# Fitting a minibinder to a Lactiplantibacillus plantarum hemagglutinin

This site on a hemagglutinin from *Lactiplantibacillus plantarum* posed a familiar chemical problem: hydrophobic side chains lay among acidic and basic ones. Covering nonpolar surface is generally favorable, but stripping water from a charged neighbor is costly unless a new partner replaces it.

Target sequence: MWDDVKPTQPDNPKSKIPKSFELDVNGEKIWVNPNATKHMVEYSRRKVIPEGEITESQKITEQQLLTSLRAAVKEAMSRGYTYEVPIRIDNWELIFSSPRRVGQLPVLIHARYIP

Starting minibinder, 66 residues: MTEEQKRATIEFFREVKESGIEDDSLEAFLKFKEWLAANPEAVLDLSPSVNFILGQELFEEYEAQQ

Every structure and binding outcome here was computed, not measured. In each round, a script mutated the best design so far, the incumbent. Mutations always refer to the binder.

## Helices 2 and 3

Round 1 tried S49G+I53V, and predicted affinity stayed about flat. Both mutations trimmed helix 3 side chains. Neither the start nor the variant could be placed reliably on the target, so contacts offered no explanation. The start remained the incumbent.

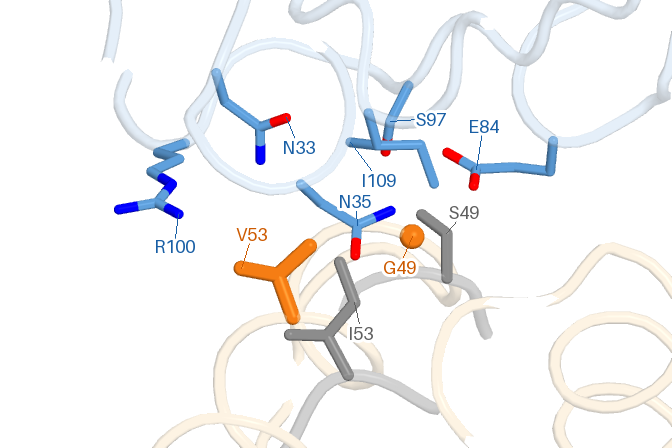
S49G+I53V near target N33, E84 and I109, with old side chains gray, new ones orange and target residues blue. Only one of the repeated predictions is pictured each time, with dashes for its possible hydrogen bonds; the text follows the consensus of the predictions, so the two can differ.

What F29L did in round 2 was reduce predicted binding. Helix 2 lost an aromatic ring, but the docking remained too uncertain to say why that mattered.

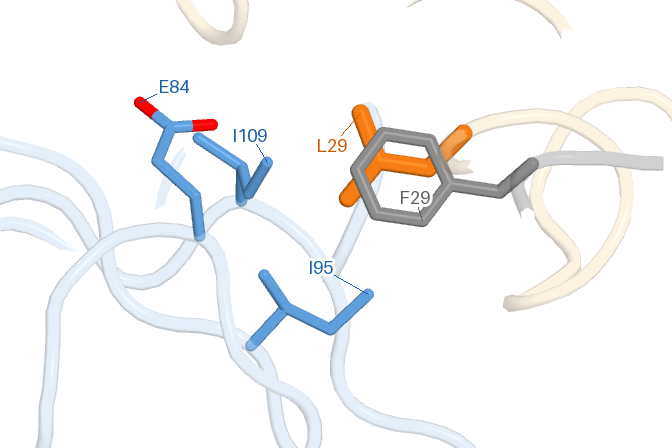
F29L beside target E84, I95 and I109.

In terms of predicted binding, round 3's L26V+S49G was an improvement, and it became the incumbent. A credible binding mode emerged: V26 in helix 2 rested against target P86 and E93, while the G49 backbone hydrogen-bonded to target E84. Smaller side chains may have allowed a closer approach, though neither mutation was tested alone.

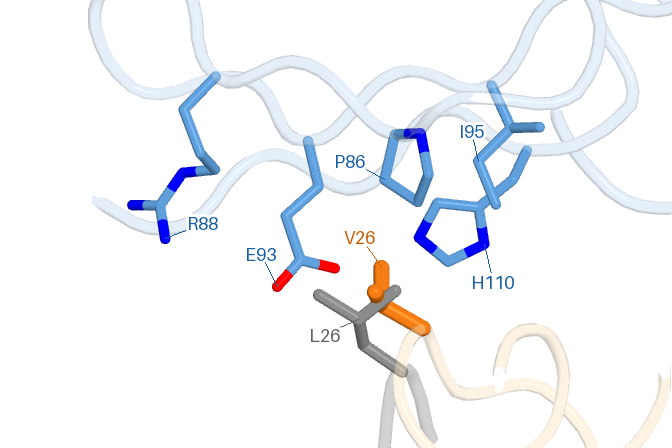
L26V among target P86, E93, I95 and H110.

Round 4 introduced F29A+K33P+Q56I, and predicted affinity fell sharply. F29 had lain against target E84, I95 and I109, K33 had hydrogen-bonded to the E84 backbone, and Q56 had grazed target N35. The variant had no dependable placement. Losing the ring and putting proline into helix 2 were both plausible causes.

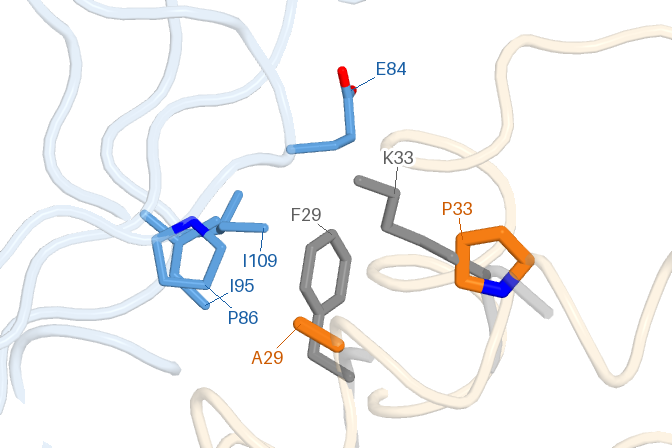
F29A+K33P near target E84, P86, I95 and I109.

The effect of F29Y+L30F in round 5 was to weaken modelled binding. Y29 kept the ring's packing and added hydrogen bonds to target E84, and binder Q56 gained one to target N35. F30 met target P86 as leucine had, but binder V26 lost its contact there, perhaps crowded out by the larger neighbor.

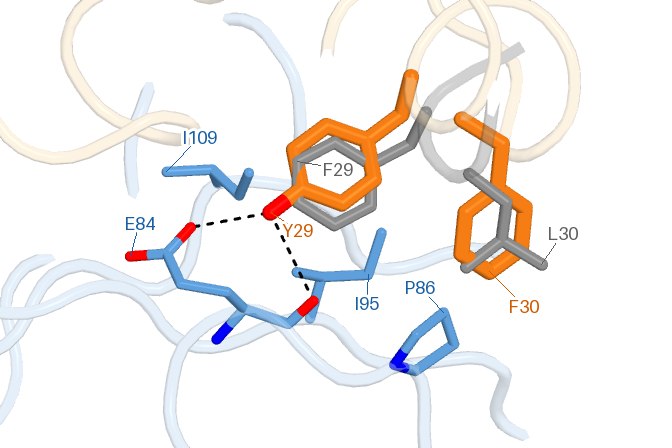
F29Y+L30F against target E84, P86, I95 and I109.

## Helix 1

For predicted binding, round 6's E18R was neither a gain nor a loss, and it was not kept. Neither side chain at this helix 1 position steadily engaged the target, which probably explained why reversing the charge mattered little.

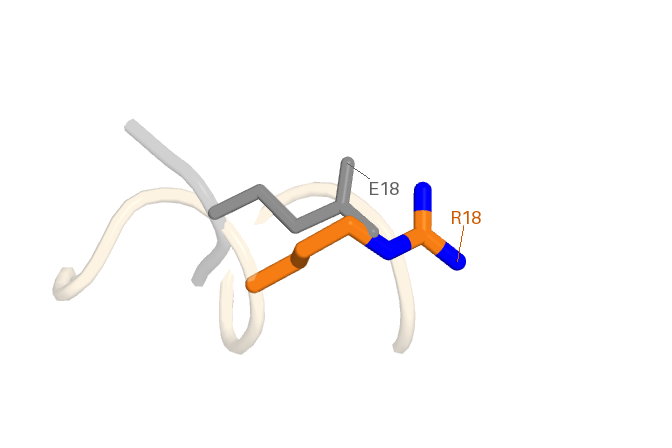
E18R, with no target residue close enough to draw.

## The central helices and their connecting loop

Round 7 tested F29L+L46G, and computed affinity dropped steeply. The ring that had covered target I95 and I109 was gone, as was a loop leucine that had brushed target R100. The binder no longer docked convincingly. Poorer packing or a floppier loop could have been responsible.

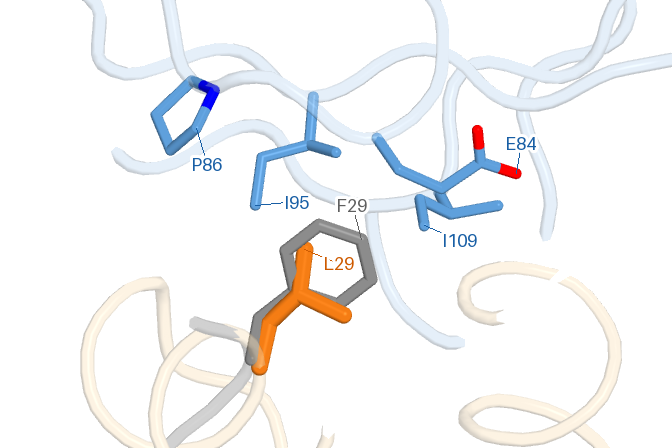
F29L near target E84, P86, I95 and I109.

What P48L+L54K did in round 8 was lower predicted binding. In helix 3, P48 had leaned on target E84 and L54 had skimmed target R100; afterward, the placement became unreliable. Proline often suits the beginning of a helix, so its loss may have mattered, as might placing lysine near an arginine.

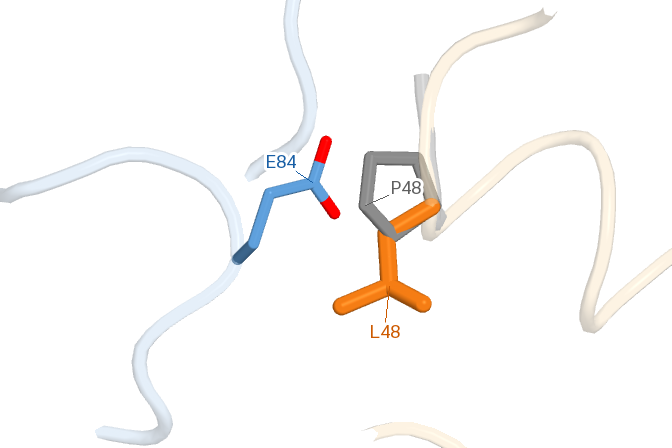
P48L beside target E84.

In modelled binding, round 9's F29Y+A42K was a step forward, and both mutations were kept. Y29 retained phenylalanine's contacts with target E84, I95 and I109, reached P86, and hydrogen-bonded to both the side chain and backbone of E84. Tyrosine seemed suited to this mixed patch, offering a ring for packing and a hydroxyl for polar partners. Loop position 42 made no lasting contact before or after. The contrast with round 5 suggested that L30F had been a liability, although an indirect benefit from K42 remained possible.

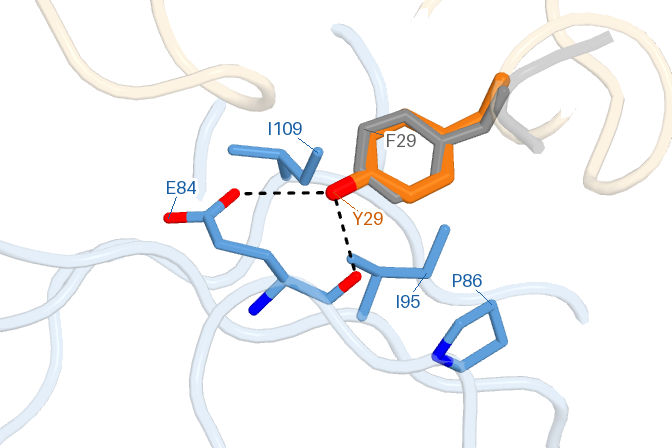
F29Y against target E84, P86, I95 and I109.

## Around target N35 and K38

Round 10 made F52Y, and predicted affinity went up, giving a new incumbent. F52 in helix 3 had lacked a steady partner, whereas Y52 lightly touched target N35 and I109. Binder D24 gained a hydrogen bond to N35 while losing a backbone one to target H110, and binder I53 settled against N35. The benefit may have come from this wider adjustment.

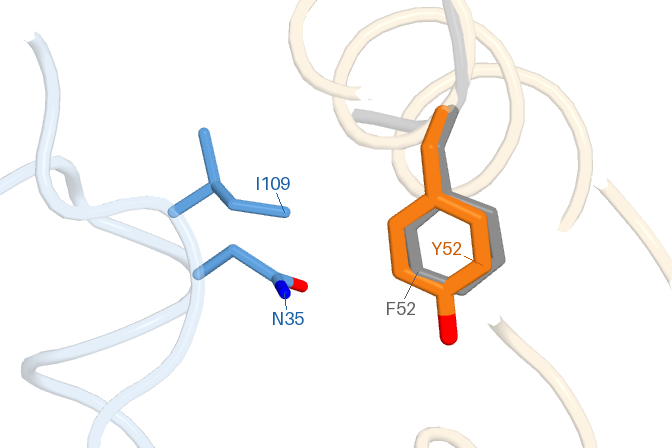
F52Y near target N35 and I109.

The effect of D23Y+L36A+Q56L in round 11 was to improve predicted binding, and all three were carried forward. L56 packed against target N35, where glutamine had only grazed N35 and K38. Loop position 23 shifted its faint contact from target R112 to K38, and position 36 in helix 2 stayed unengaged.

Binder D24 exchanged its hydrogen bonds to target N35 and H39 for one from its backbone to H39, and approached the like-charged target E42. Binder V26 gained target H110, while binder I53 left N35. Leucine's closer fit was a plausible contributor, but credit could not be separated.

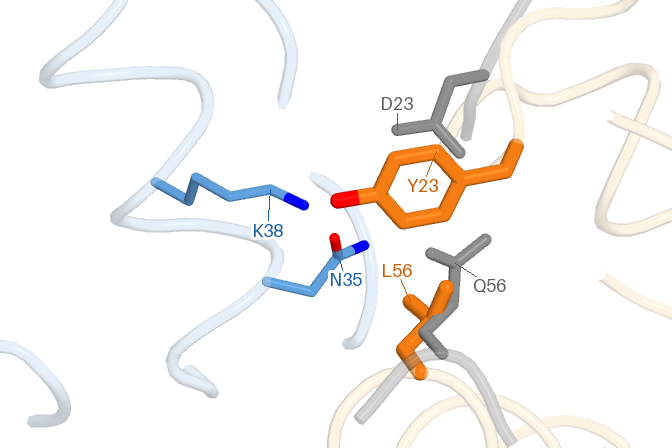
Q56L+D23Y near target N35 and K38.

## Around target R100

In terms of computed binding, round 12's V50W improved on the incumbent and replaced it. Valine in helix 3 had reached only target R100. Tryptophan spread across target W31, R100 and V107 and hydrogen-bonded to the S98 backbone, while binder L46 closed onto R100. The indole probably helped by combining a broad nonpolar face with an NH donor.

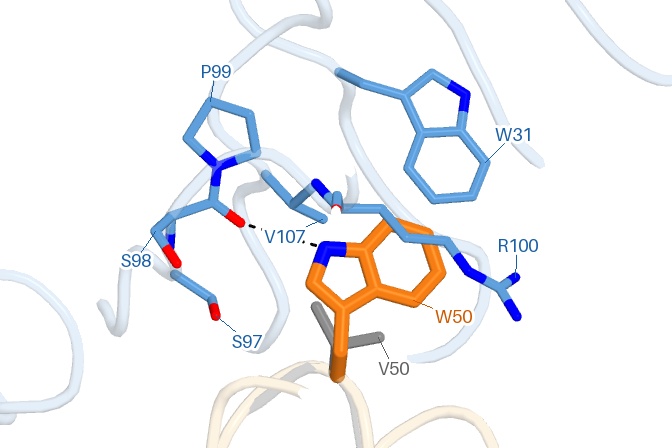
V50W among target W31, S98, R100 and V107.

## The charged edge and the central strands

Round 13 tried E22P+L56A, and predicted affinity went down. Proline removed loop residue E22's salt bridge to target R112, and alanine scarcely reached target N35, where leucine had packed. Any relief from repulsion between binder E22 and target E42 apparently failed to compensate.

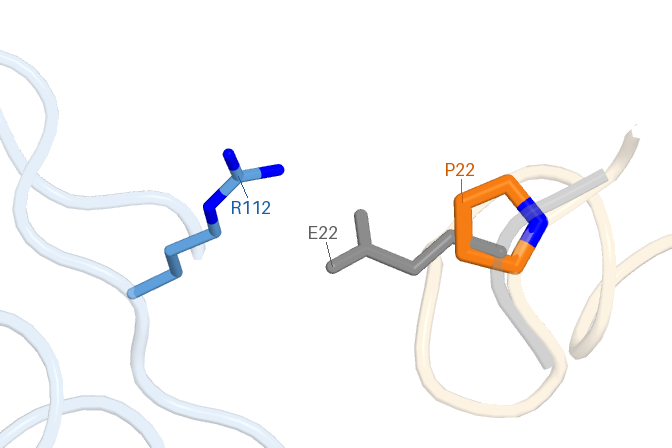
E22P beside target R112.

What Y29I+Y52L did in round 14 was greatly reduce predicted binding. I29 touched target I95 and H110 but lacked tyrosine's hydrogen bonds and its packing against E84, P86 and I109. L52 kept only a glancing contact with I109. Binder K33 and S47 lost hydrogen bonds to target E84 and S97, respectively, and binder L46 lost its packing against target R100, suggesting that the disturbance had spread.

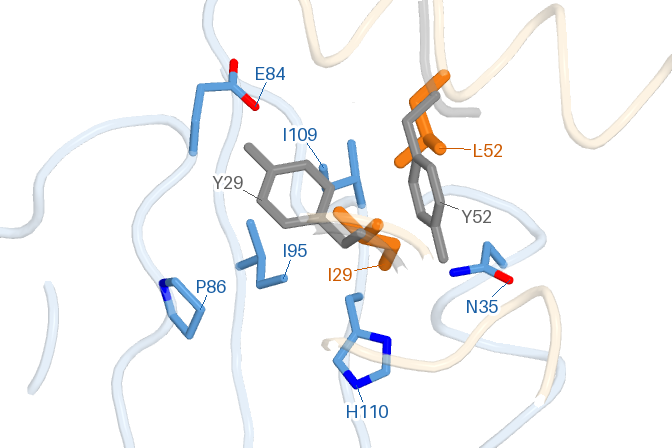
Y29I+Y52L near target N35, E84, I95, I109 and H110.

For modelled binding, round 15's D24H+W50V was a large step backward. V50 again reached only target R100, and binder L46 lost its packing there, undoing round 12. In the loop, H24 hydrogen-bonded to target K38, H39 and H110 but gave up aspartate's salt bridge to K38, which may have deepened the loss.

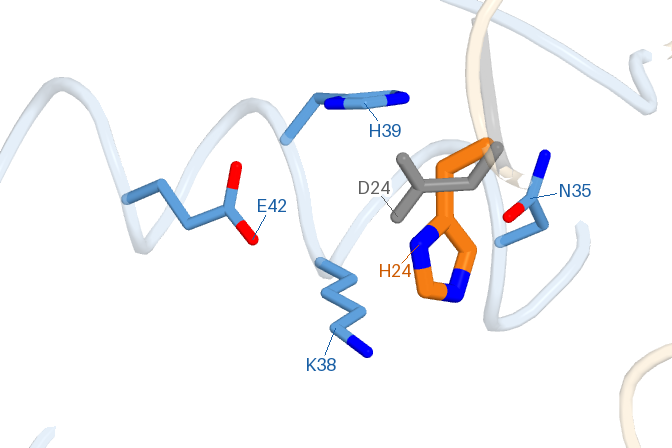
D24H among target N35, K38, H39 and E42.

Round 16 tested Y29Q+E60D, and predicted affinity fell far below the incumbent's. D60 in helix 3 preserved the salt bridge to target K38. Q29, however, kept only target I95 of tyrosine's partners. Binder K33 also lost its bond to the target E84 backbone, and binder D24 its packing against K38. The contacts pointed mainly to position 29, where polarity without a ring seemed insufficient, though the mutations were not separated.

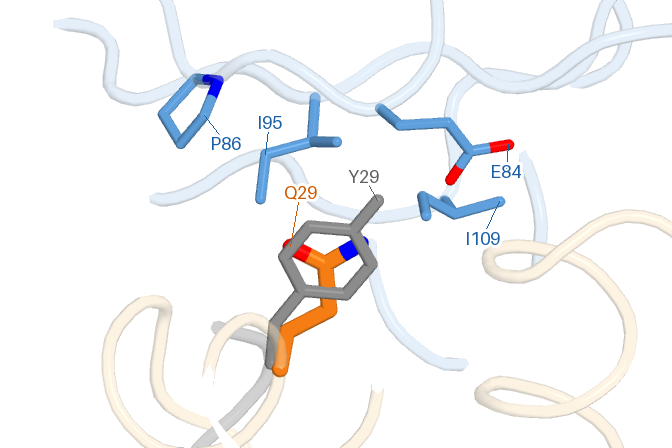
Y29Q near target E84, P86, I95 and I109.

## The whole interface

The best design emerged from round 12 and carried D23Y+L26V+F29Y+L36A+A42K+S49G+V50W+F52Y+Q56L. It had a confidently modelled interface and was predicted to bind far better than the start.

Final sequence: MTEEQKRATIEFFREVKESGIEYDSVEAYLKFKEWAAANPEKVLDLSPGWNYILGLELFEEYEAQQ

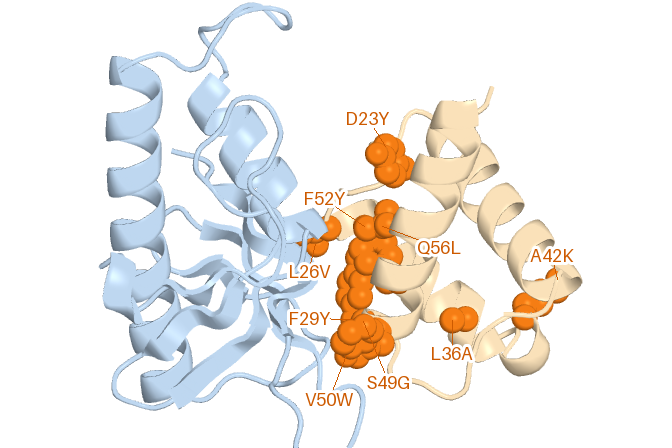
The final complex, with the target pale blue, the binder pale orange and side chains that differ from the start as orange spheres.

The predictions favored two aromatic anchors that could also hydrogen-bond: binder Y29 against target E84, P86, I95 and I109, and binder W50 across target W31, R100 and V107. Around them, they favored compact V26 near target P86, P48 and G49 beside target E84, a donor such as K33 for that glutamate's backbone, and Y52 and L56 near target N35. At the edge, the preferred design paired acidic E22 with target R112, and D24 and E60 with target K38.

The predictions disfavored nonaromatic residues at binder position 29 and valine in place of W50. Variants with a bulkier residue at 30, proline at 22 or 33, or replacements for D24, L46, P48 or L56 also fared worse, but each carried other mutations, so those warnings remained tentative.